# Tuning a nanobody against the bacterial toxin ParE1/3/4

Target, toxin ParE1/3/4: MIDKYKITIPSVVKQDIEEIILYYQKDRNDYARQVYDRLVFRIQTLETFPEKGRIVPELQKNNIIGIREVVESYWRIIYRIENDSVIILAVIDGRRNLDDILIRKLKRKFA

Starting nanobody: EVQLVESGGGVVQPGGSLRLSCVASRITDDSSFLAWYRQTPGNQRDWLATILDSGITLYADSVKGRFTVSRDNAKNTVYLQMNSLRPEDTALYYCRDGFSSYWGQGTLVTVSS

Backbone model:
């Protein structure tokens, strides 16, 4: 059994997080920090029992399996489990039209 | 695991300056966001500043304009430049990798008149 998974955050996902932070930094520095802290904390929880995230319903409906999510406030953290690692795939606003945004982000080249 | 070591603390008069260093014991992947915190006995740790991989910096209102965070990737080192220090800045200062639960021993800053 794997007790602790390695978290991998590709550069495109770092850009997702940084775009979120920059959006709030313009007007609300304290809130930008809170969003940053909450997102980082939620991602860290995936080190243990990453199967706790539900299968993403939009993708399961389209026979794309094995992609999971956890939620922080209205942000969806999209990931997959690969061997002893958790690979973060996207961070998206769950209040927007999700199918198009999610599909575009999953088509990105992950370096 | 990344191990972070804080240094540069000391005793300084009000209005003075110090630069703290945070050195990673190993080169890690570039997924880490590094942050500075401080703590006085009996109180919660206060976030001060964060530097993201892109170099974007965030500051708490209490230190904005006085403290500057920067990074030297060649040395695996993050700095906290503290200017215009006040007695209320007296604390144990920590740096932290945003994806780690680890807290080091910190470096003590004392601002005394």
């Amino acid at each position: 059994m794997i007790d602790k998974y390695k978290i991998t955050i590709p550069s495109v996902v770092k850009q997702d997080i940084e775009e979120i932070i920059l959006y709030y930094q313009k007007d609300r520095n304290d809130y930008a920090r809170q969003v940053y802290d909450r997102l980082v904390f939620r991602i860290q929880t995936l080190e243990t029992f990453p199967e706790k995230g539900r299968i993403v319903p939009e993708l399961q409906k389209n026979n794309i399996i094995g992609i999971r999510e956890v939620v922080e406030s209205y942000w969806r953290i999209i990931y997959r489990i690969e061997n002893d690692s958790v690979i973060i795939l996207a961070v998206i606003d769950g209040r927007r039209n999700l199918d198009d945004i999610l599909i575009r982000k999953l088509k990105r080249k992950f370096a | 695991e990344v191990q972070l070591v804080e240094s540069g603390g000391g005793v300084v008069q009000p209005g003075g300056s110090l630069r703290l260093s945070c050195v990673a014991s190993r080169i890690t992947d570039d997924s880490s966001f590094l942050a500075w915190y401080r703590q006085t006995p009996g109180n919660q740790r206060d976030w001060l500043a964060t530097i993201l991989d892109s170099g974007i910096t965030l500051y708490a209102d209490s230190v904005k304009g006085r403290f500057t965070v920067s990074r030297d990737n060649a040395k695996n080192t993050v700095y906290l430049q503290m200017n215009s220090l006040r007695p209320e800045d007296t604390a144990l200062y920590y740096c932290r990798d945003g994806f780690s639960s680890y807290w080091g021993q910190g470096t003590l800053v004392t601002v005394s008149s």

Residues are numbered sequentially along each chain, not by an antibody scheme. All structures and binding effects were computed rather than measured.

The site was a mostly helical face of the toxin. The binder's CDR1 loop met target Lys14, Ile17 and Tyr36, while CDR2 reached Glu18, Leu22 and Tyr36. In CDR3, binder Phe99 rested on a hydrophobic patch of target Ile9, Val40 and Ile43.

Each trial modified the incumbent, the best design so far, and its substitutions were carried forward only if the prediction improved.

## Trial 1: L58V + D97S

Neither binder Leu58 in CDR2 nor Asp97 in CDR3 had a stable target contact. The prediction for shortening both was a probable loss in affinity. The variant could not be placed reliably on the target, so contacts could not explain the loss or assign it to either substitution.

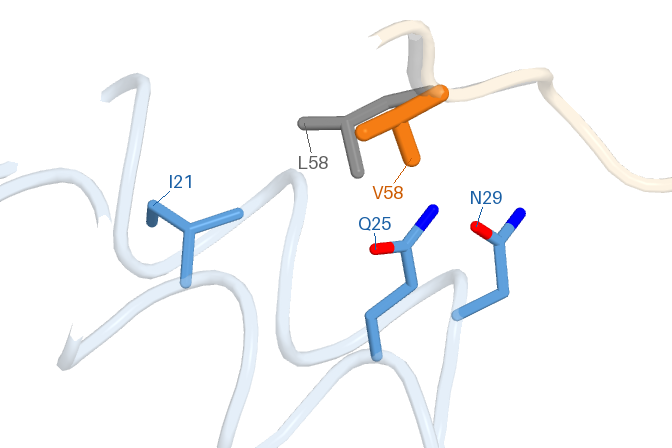
L58V overlaid on the incumbent's pose near target Ile21, Gln25 and Asn29, with the old side chain gray, the new one orange and target residues blue. Here and below, any dashes link polar atoms that lie close in one sampled model; a bond that most other predictions lack is treated as absent in the text.

## Trial 2: D29E

Binder Asp29 in CDR1 made no lasting contact with the toxin. Taken alone, D29E was predicted to bind about as tightly as the incumbent. Glutamate also found no steady partner, which probably explains the tolerance. Elsewhere, binder Lys64 gained a salt bridge to target Asp30 without evident benefit.

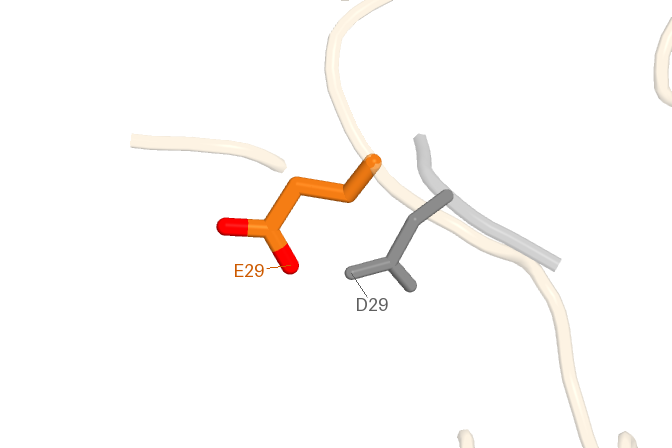
D29E, with the earlier binder overlaid on the new pose.

## Trial 3: S31D + T57L

Binder Ser31 in CDR1 grazed target Lys14, and binder Thr57 in CDR2 grazed target Gln25. After both substitutions, the binder was expected to bind more loosely. No dependable pose emerged. Leucine may be a poor neighbor for a polar glutamine, but the pair did not isolate that effect.

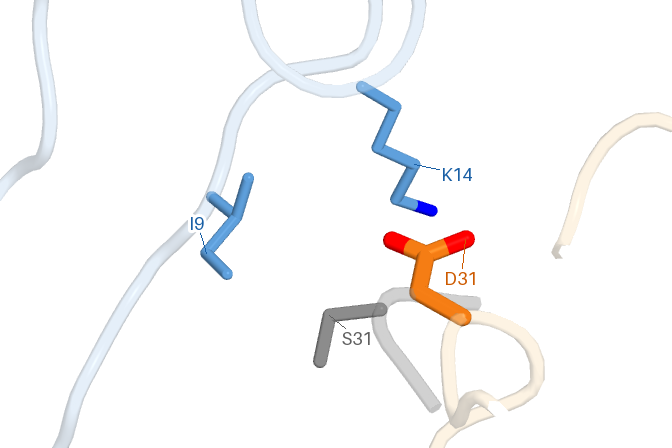
S31D overlaid on the incumbent's pose near target Ile9 and Lys14.

## Trial 4: R96K

Binder Arg96 in CDR3 only brushed target Gln44. In the model, R96K looked like neither a better nor a worse binder. Lysine preserved both the charge and the faint contact, while a backbone hydrogen bond to target Gln44 passed from binder Gly98 to Ser100, apparently an even exchange.

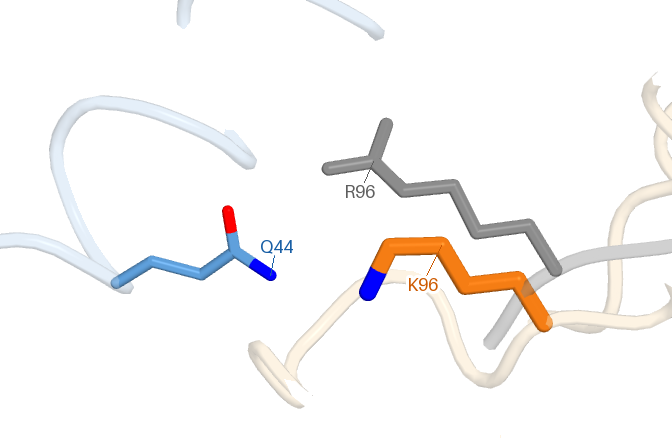
R96K beside target Gln44.

## Trial 5: T57S

Binder Thr57 lay at the edge of contact with target Gln25. The modelled interface after T57S was about as stable as before. Serine made the same light contact, suggesting that threonine's methyl group contributed little.

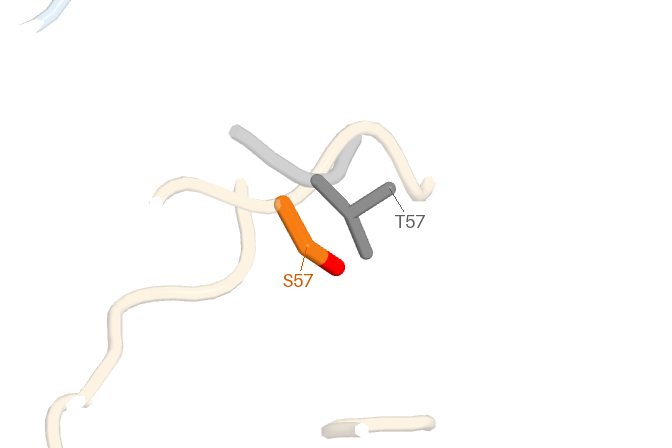
T57S in close-up.

## Trial 6: L58T + G98L

Binder Leu58 had no steady partner, whereas Gly98 in CDR3 hydrogen-bonded through its backbone to target Gln44. The computed verdict was a probable drop in affinity, with no trustworthy pose. Leucine at position 98 might have crowded the interface or altered the loop, although L58T could also have been responsible.

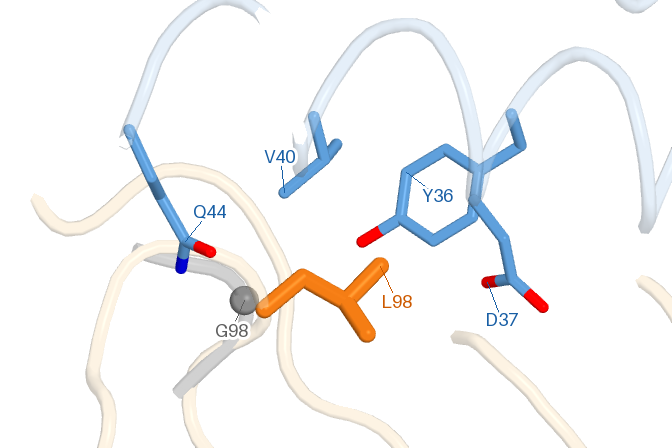
G98L overlaid on the incumbent's pose near target Tyr36, Asp37, Val40 and Gln44.

## Trial 7: L52V + T57N

Binder Leu52 in CDR2 lay against target Glu18 and Tyr36, while binder Thr57 skimmed target Gln25. Taken together, the substitutions were predicted to loosen binding. The variant's placement was uncertain. Valine may have been too short to reach leucine's partners, but its effect could not be separated from that of T57N.

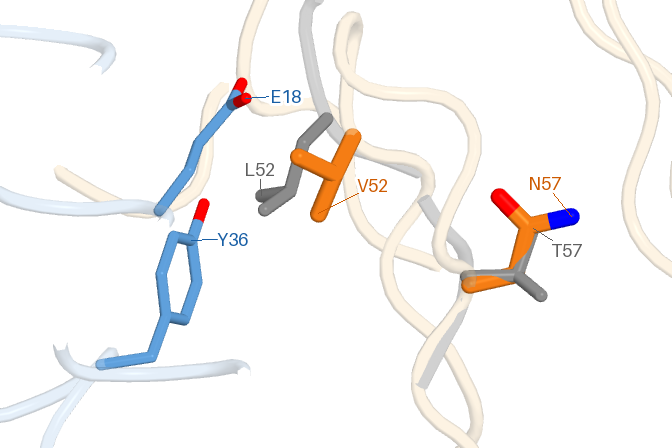
L52V + T57N overlaid on the incumbent's pose near target Glu18 and Tyr36.

## Trial 8: F33D + D53I

Binder Phe33 in CDR1 pressed against target Lys14, Ile17 and Tyr36, and binder Asp53 in CDR2 just reached target Glu18. After F33D + D53I, the binder was expected to bind tighter, and it became the incumbent.

The pose shifted. Binder Asp33 hydrogen-bonded to target Tyr36 and packed against it, despite sitting near the like-charged Glu18. Binder Ile53 touched that glutamate only lightly, and binder Leu58 gained packing on target Ala32. Three binder residues lost target contacts: Thr50 with Tyr36, Gly98 with Gln44, and Phe99 with Ile43. The new hydrogen bond, the removal of charge at position 53 or the repositioning could each have helped, so neither substitution earned sole credit.

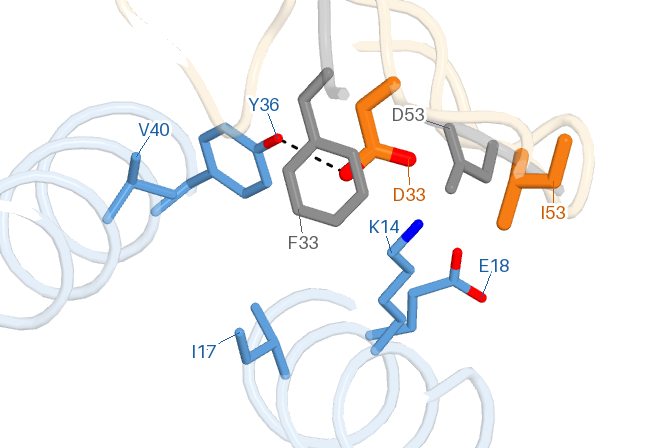
F33D + D53I with target Lys14, Ile17, Glu18, Tyr36 and Val40.

## Trial 9: I56G

Binder Ile56 in CDR2 rested on target Leu22. I56G looked like a worse binder in the model. Glycine scarcely reached that leucine, binder Leu52 traded target Tyr36 for Leu22, and binder Leu58 lost target Ala32 and Arg33. Removing a hydrophobic side chain apparently unsettled the loop's packing, even though binder Ile53 gained contact with target Lys14.

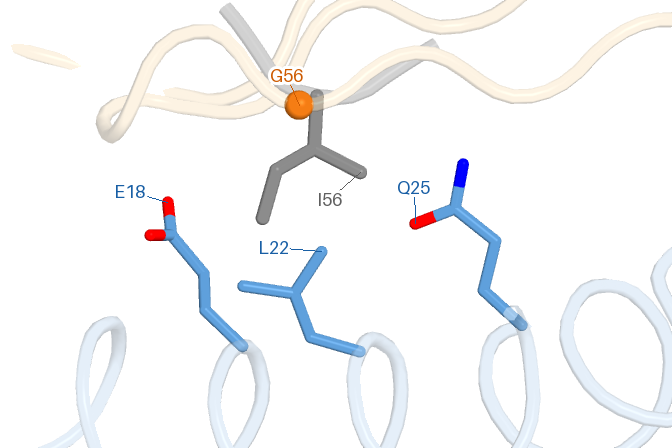
I56G with target Glu18, Leu22 and Gln25.

## Trial 10: L52W + G98Y

Binder Leu52 nestled among target Glu18, Ile21 and Tyr36, while binder Gly98 grazed target Tyr36 and Val40. The predicted interface after both substitutions was far less stable, and no reliable pose was found. One or both aromatic rings plausibly exceeded the available space.

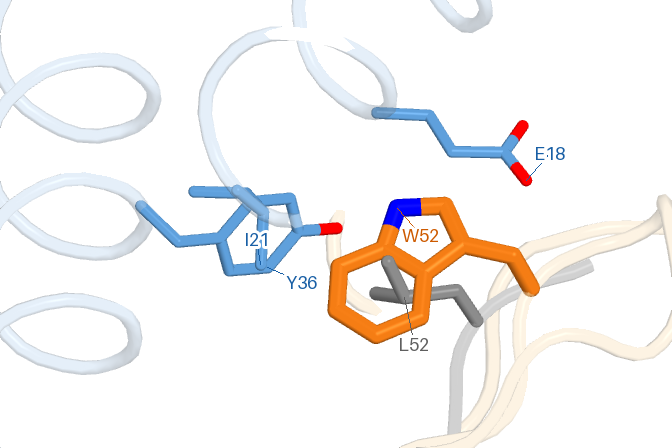
L52W with target Glu18, Ile21 and Tyr36.

## Trial 11: L58F

In the shifted pose, binder Leu58 contacted target Ile21, Gln25, Asn29, Ala32 and Arg33. The model's read on L58F was a probable gain in affinity, and it joined the incumbent.

Phenylalanine kept the last three partners and reached target Tyr36. Binder Ile53 gained a backbone hydrogen bond to target Glu18, while binder Thr57, Tyr59 and Phe99 lost theirs to target Gln25, Asn29 and Gln44. A broad ring probably fitted this helical surface well enough to outweigh those losses.

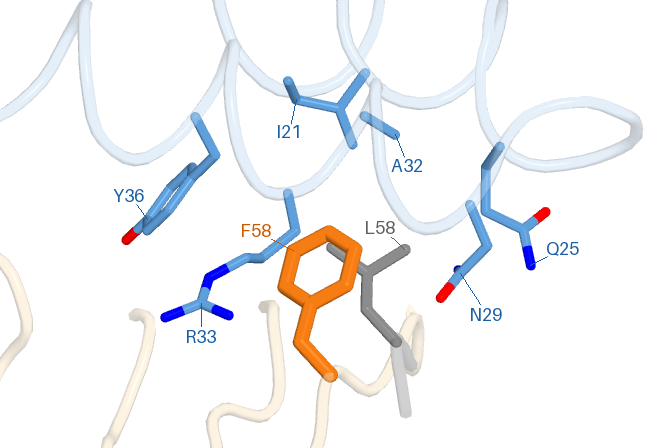
L58F with target Ile21, Gln25, Asn29, Ala32, Arg33 and Tyr36.

## Trial 12: S31D

Binder Ser31 still made only glancing contact with target Lys14. On its own, S31D was predicted to bind as tightly as the incumbent and was not kept. Aspartate formed a backbone hydrogen bond to that lysine but no salt bridge, so the added charge seemingly went unused.

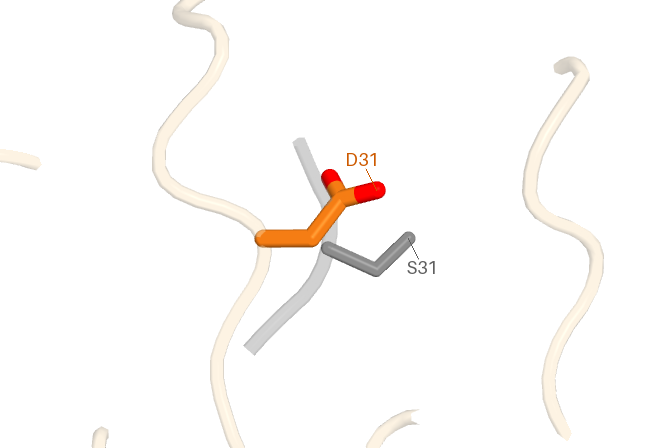
S31D in close-up.

## Trial 13: I56T

Binder Ile56 now packed against target Ile21, Leu22 and Gln25. After I56T, the binder was expected to hold on more loosely. Threonine hydrogen-bonded to target Glu18 and Gln25 but kept only the Gln25 packing. Binder Ser54 gained packing on target Glu18, while binder Ile53 lost its backbone bond there. In this setting, the polar contacts apparently did not repay the lost hydrophobic ones.

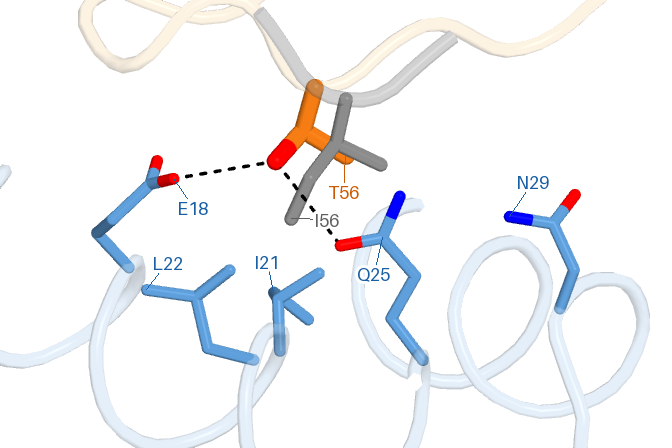
I56T with target Glu18, Ile21, Leu22, Gln25 and Asn29.

## Trial 14: I56S

Binder Ile56, on the same patch of target Ile21, Leu22 and Gln25, was next changed to serine. The modelled variant looked like a weaker binder. Serine offered only a hydrogen bond to target Gln25. Neighboring binder residues gained contacts with target Glu18 and Gln25, but binder Ile53 lost its backbone bond and Phe58 lost target Tyr36. Leaving the hydrophobic patch uncovered was again a likely cost.

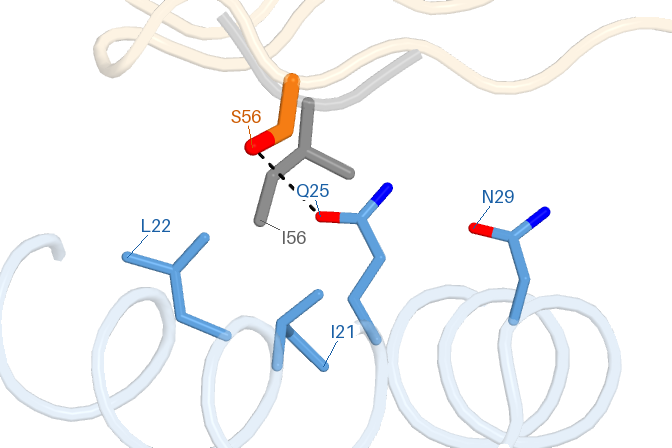
I56S with target Ile21, Leu22, Gln25 and Asn29.

## Trial 15: D30T

Binder Asp30 in CDR1, originally salt-bridged to target Lys14, by now hardly touched it. The computed interface after D30T was about as stable as before. Threonine had no persistent contact, suggesting that this position had become peripheral.

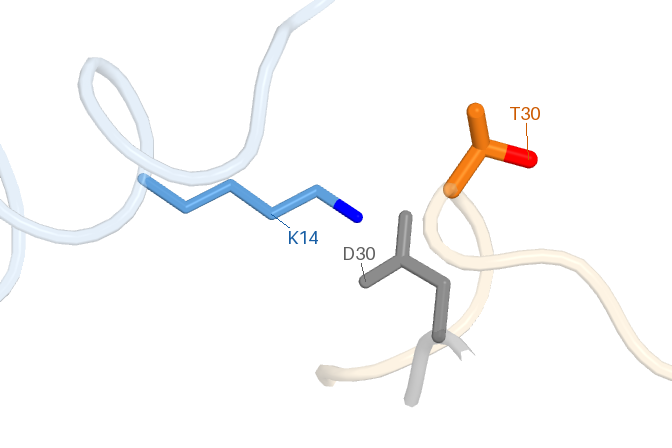
D30T near target Lys14, with the earlier binder overlaid on the new pose.

## Trial 16: F58D + G98I

Binder Phe58 covered target Asn29, Ala32, Arg33 and Tyr36, while binder Gly98 skimmed target Tyr36, Val40 and Gln44. The prediction was a large loss in affinity, with no credible pose. Exchanging a well-packed ring for a small charged group was a plausible cause, though branched isoleucine at position 98 may have contributed.

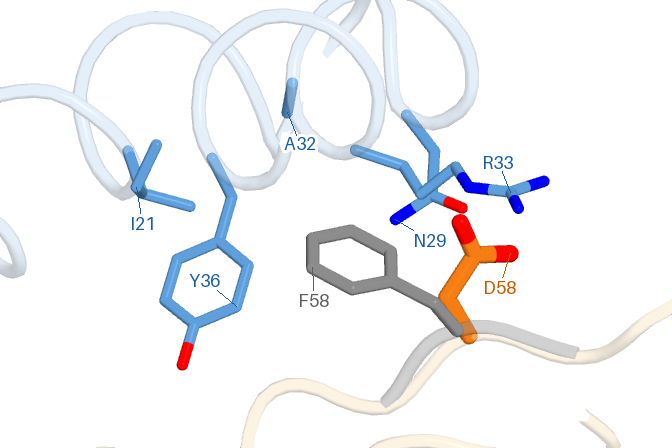
F58D overlaid on the incumbent's pose near target Ile21, Asn29, Ala32, Arg33 and Tyr36.

## Trial 17: G98P

Binder Gly98 remained in loose contact with target Tyr36, Val40 and Gln44. Taken alone, G98P was predicted to bind more tightly and was carried forward.

Proline packed against target Tyr36 and made a backbone hydrogen bond to Gln44. Its compact ring may have filled a small gap while stiffening CDR3. Leucine, tyrosine and isoleucine had appeared here only in losing pairs, which fitted a size limit without proving one.

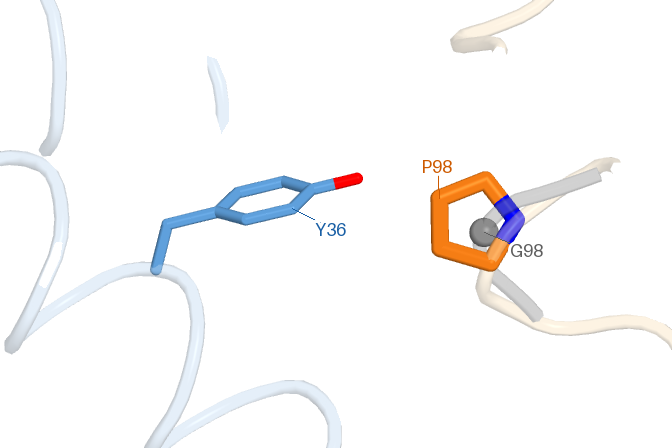
G98P beside target Tyr36.

## Trial 18: S54G + I56T

Binder Ser54 in CDR2 hydrogen-bonded to target Glu18, and binder Ile56 lay on target Ile21, Leu22 and Gln25. After both substitutions, the binder was expected to bind tighter, and it replaced the incumbent.

The backbones of binder Gly54, Gly55 and Thr56 now hydrogen-bonded to target Glu18, as did the threonine side chain, which also packed against Glu18 and Leu22. Binder Ile53 exchanged its backbone bond for packing on target Ser11 and Gln15, and binder Asp33 no longer sat close to the glutamate's like charge.

I56T alone had hurt the prediction, before Pro98 was present. Glycine's flexibility plausibly let the loop wrap around the carboxylate while threonine still reached target Leu22, but S54G was never tested separately.

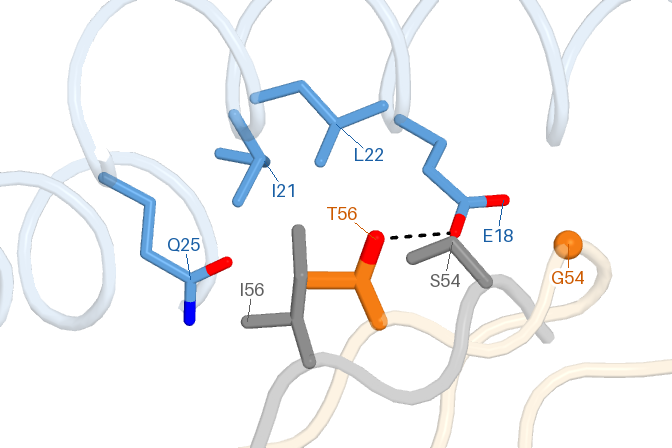
S54G + I56T with target Glu18, Ile21, Leu22 and Gln25.

## The final design

The best design carried F33D + D53I + S54G + I56T + L58F + G98P. It was predicted to bind far better than the start, with a confidently modelled interface.

Final nanobody: EVQLVESGGGVVQPGGSLRLSCVASRITDDSSDLAWYRQTPGNQRDWLATILIGGTTFYADSVKGRFTVSRDNAKNTVYLQMNSLRPEDTALYYCRDPFSSYWGQGTLVTVSS

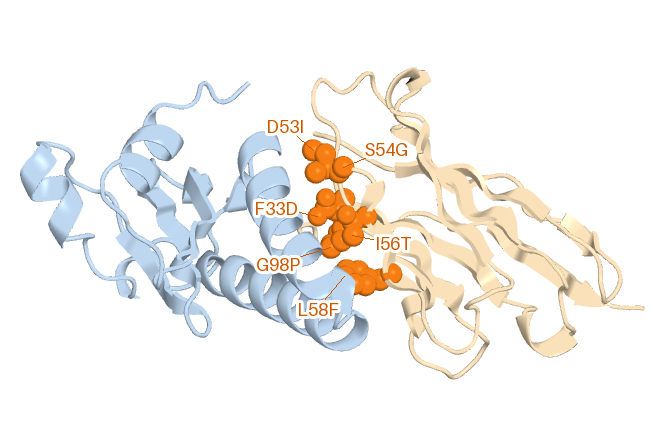
The final complex, with the target pale blue, the binder pale orange and the side chains that differ from the start as orange spheres.

## What this target wants from a binder

The predictions favored a CDR2 that surrounded target Glu18 with hydrogen bonds, supplied by binder Gly54, Gly55 and Thr56. Around this polar center they favored hydrophobic packing: binder Leu52 on target Ile21 and Tyr36, binder Ile53 along target Ser11, Lys14 and Gln15, and an aromatic ring at binder position 58 over target Asn29, Ala32 and Arg33. Binder Asp33, introduced together with Ile53, gave target Tyr36 a hydrogen-bond partner. In CDR3, compact Pro98 was preferred to glycine, beside the never-varied Phe99 on the target's hydrophobic patch around Ile9, Val40 and Ile43.

The predictions disfavored small or polar residues at binder position 56 when they gave up packing on target Leu22. On the weaker evidence of paired substitutions, they also argued against resizing Leu52, placing small or charged residues at 58, and adding bulk at 98. Single substitutions at the binder's fringe, at positions 29, 30, 31, 57 and 96, made little predicted difference.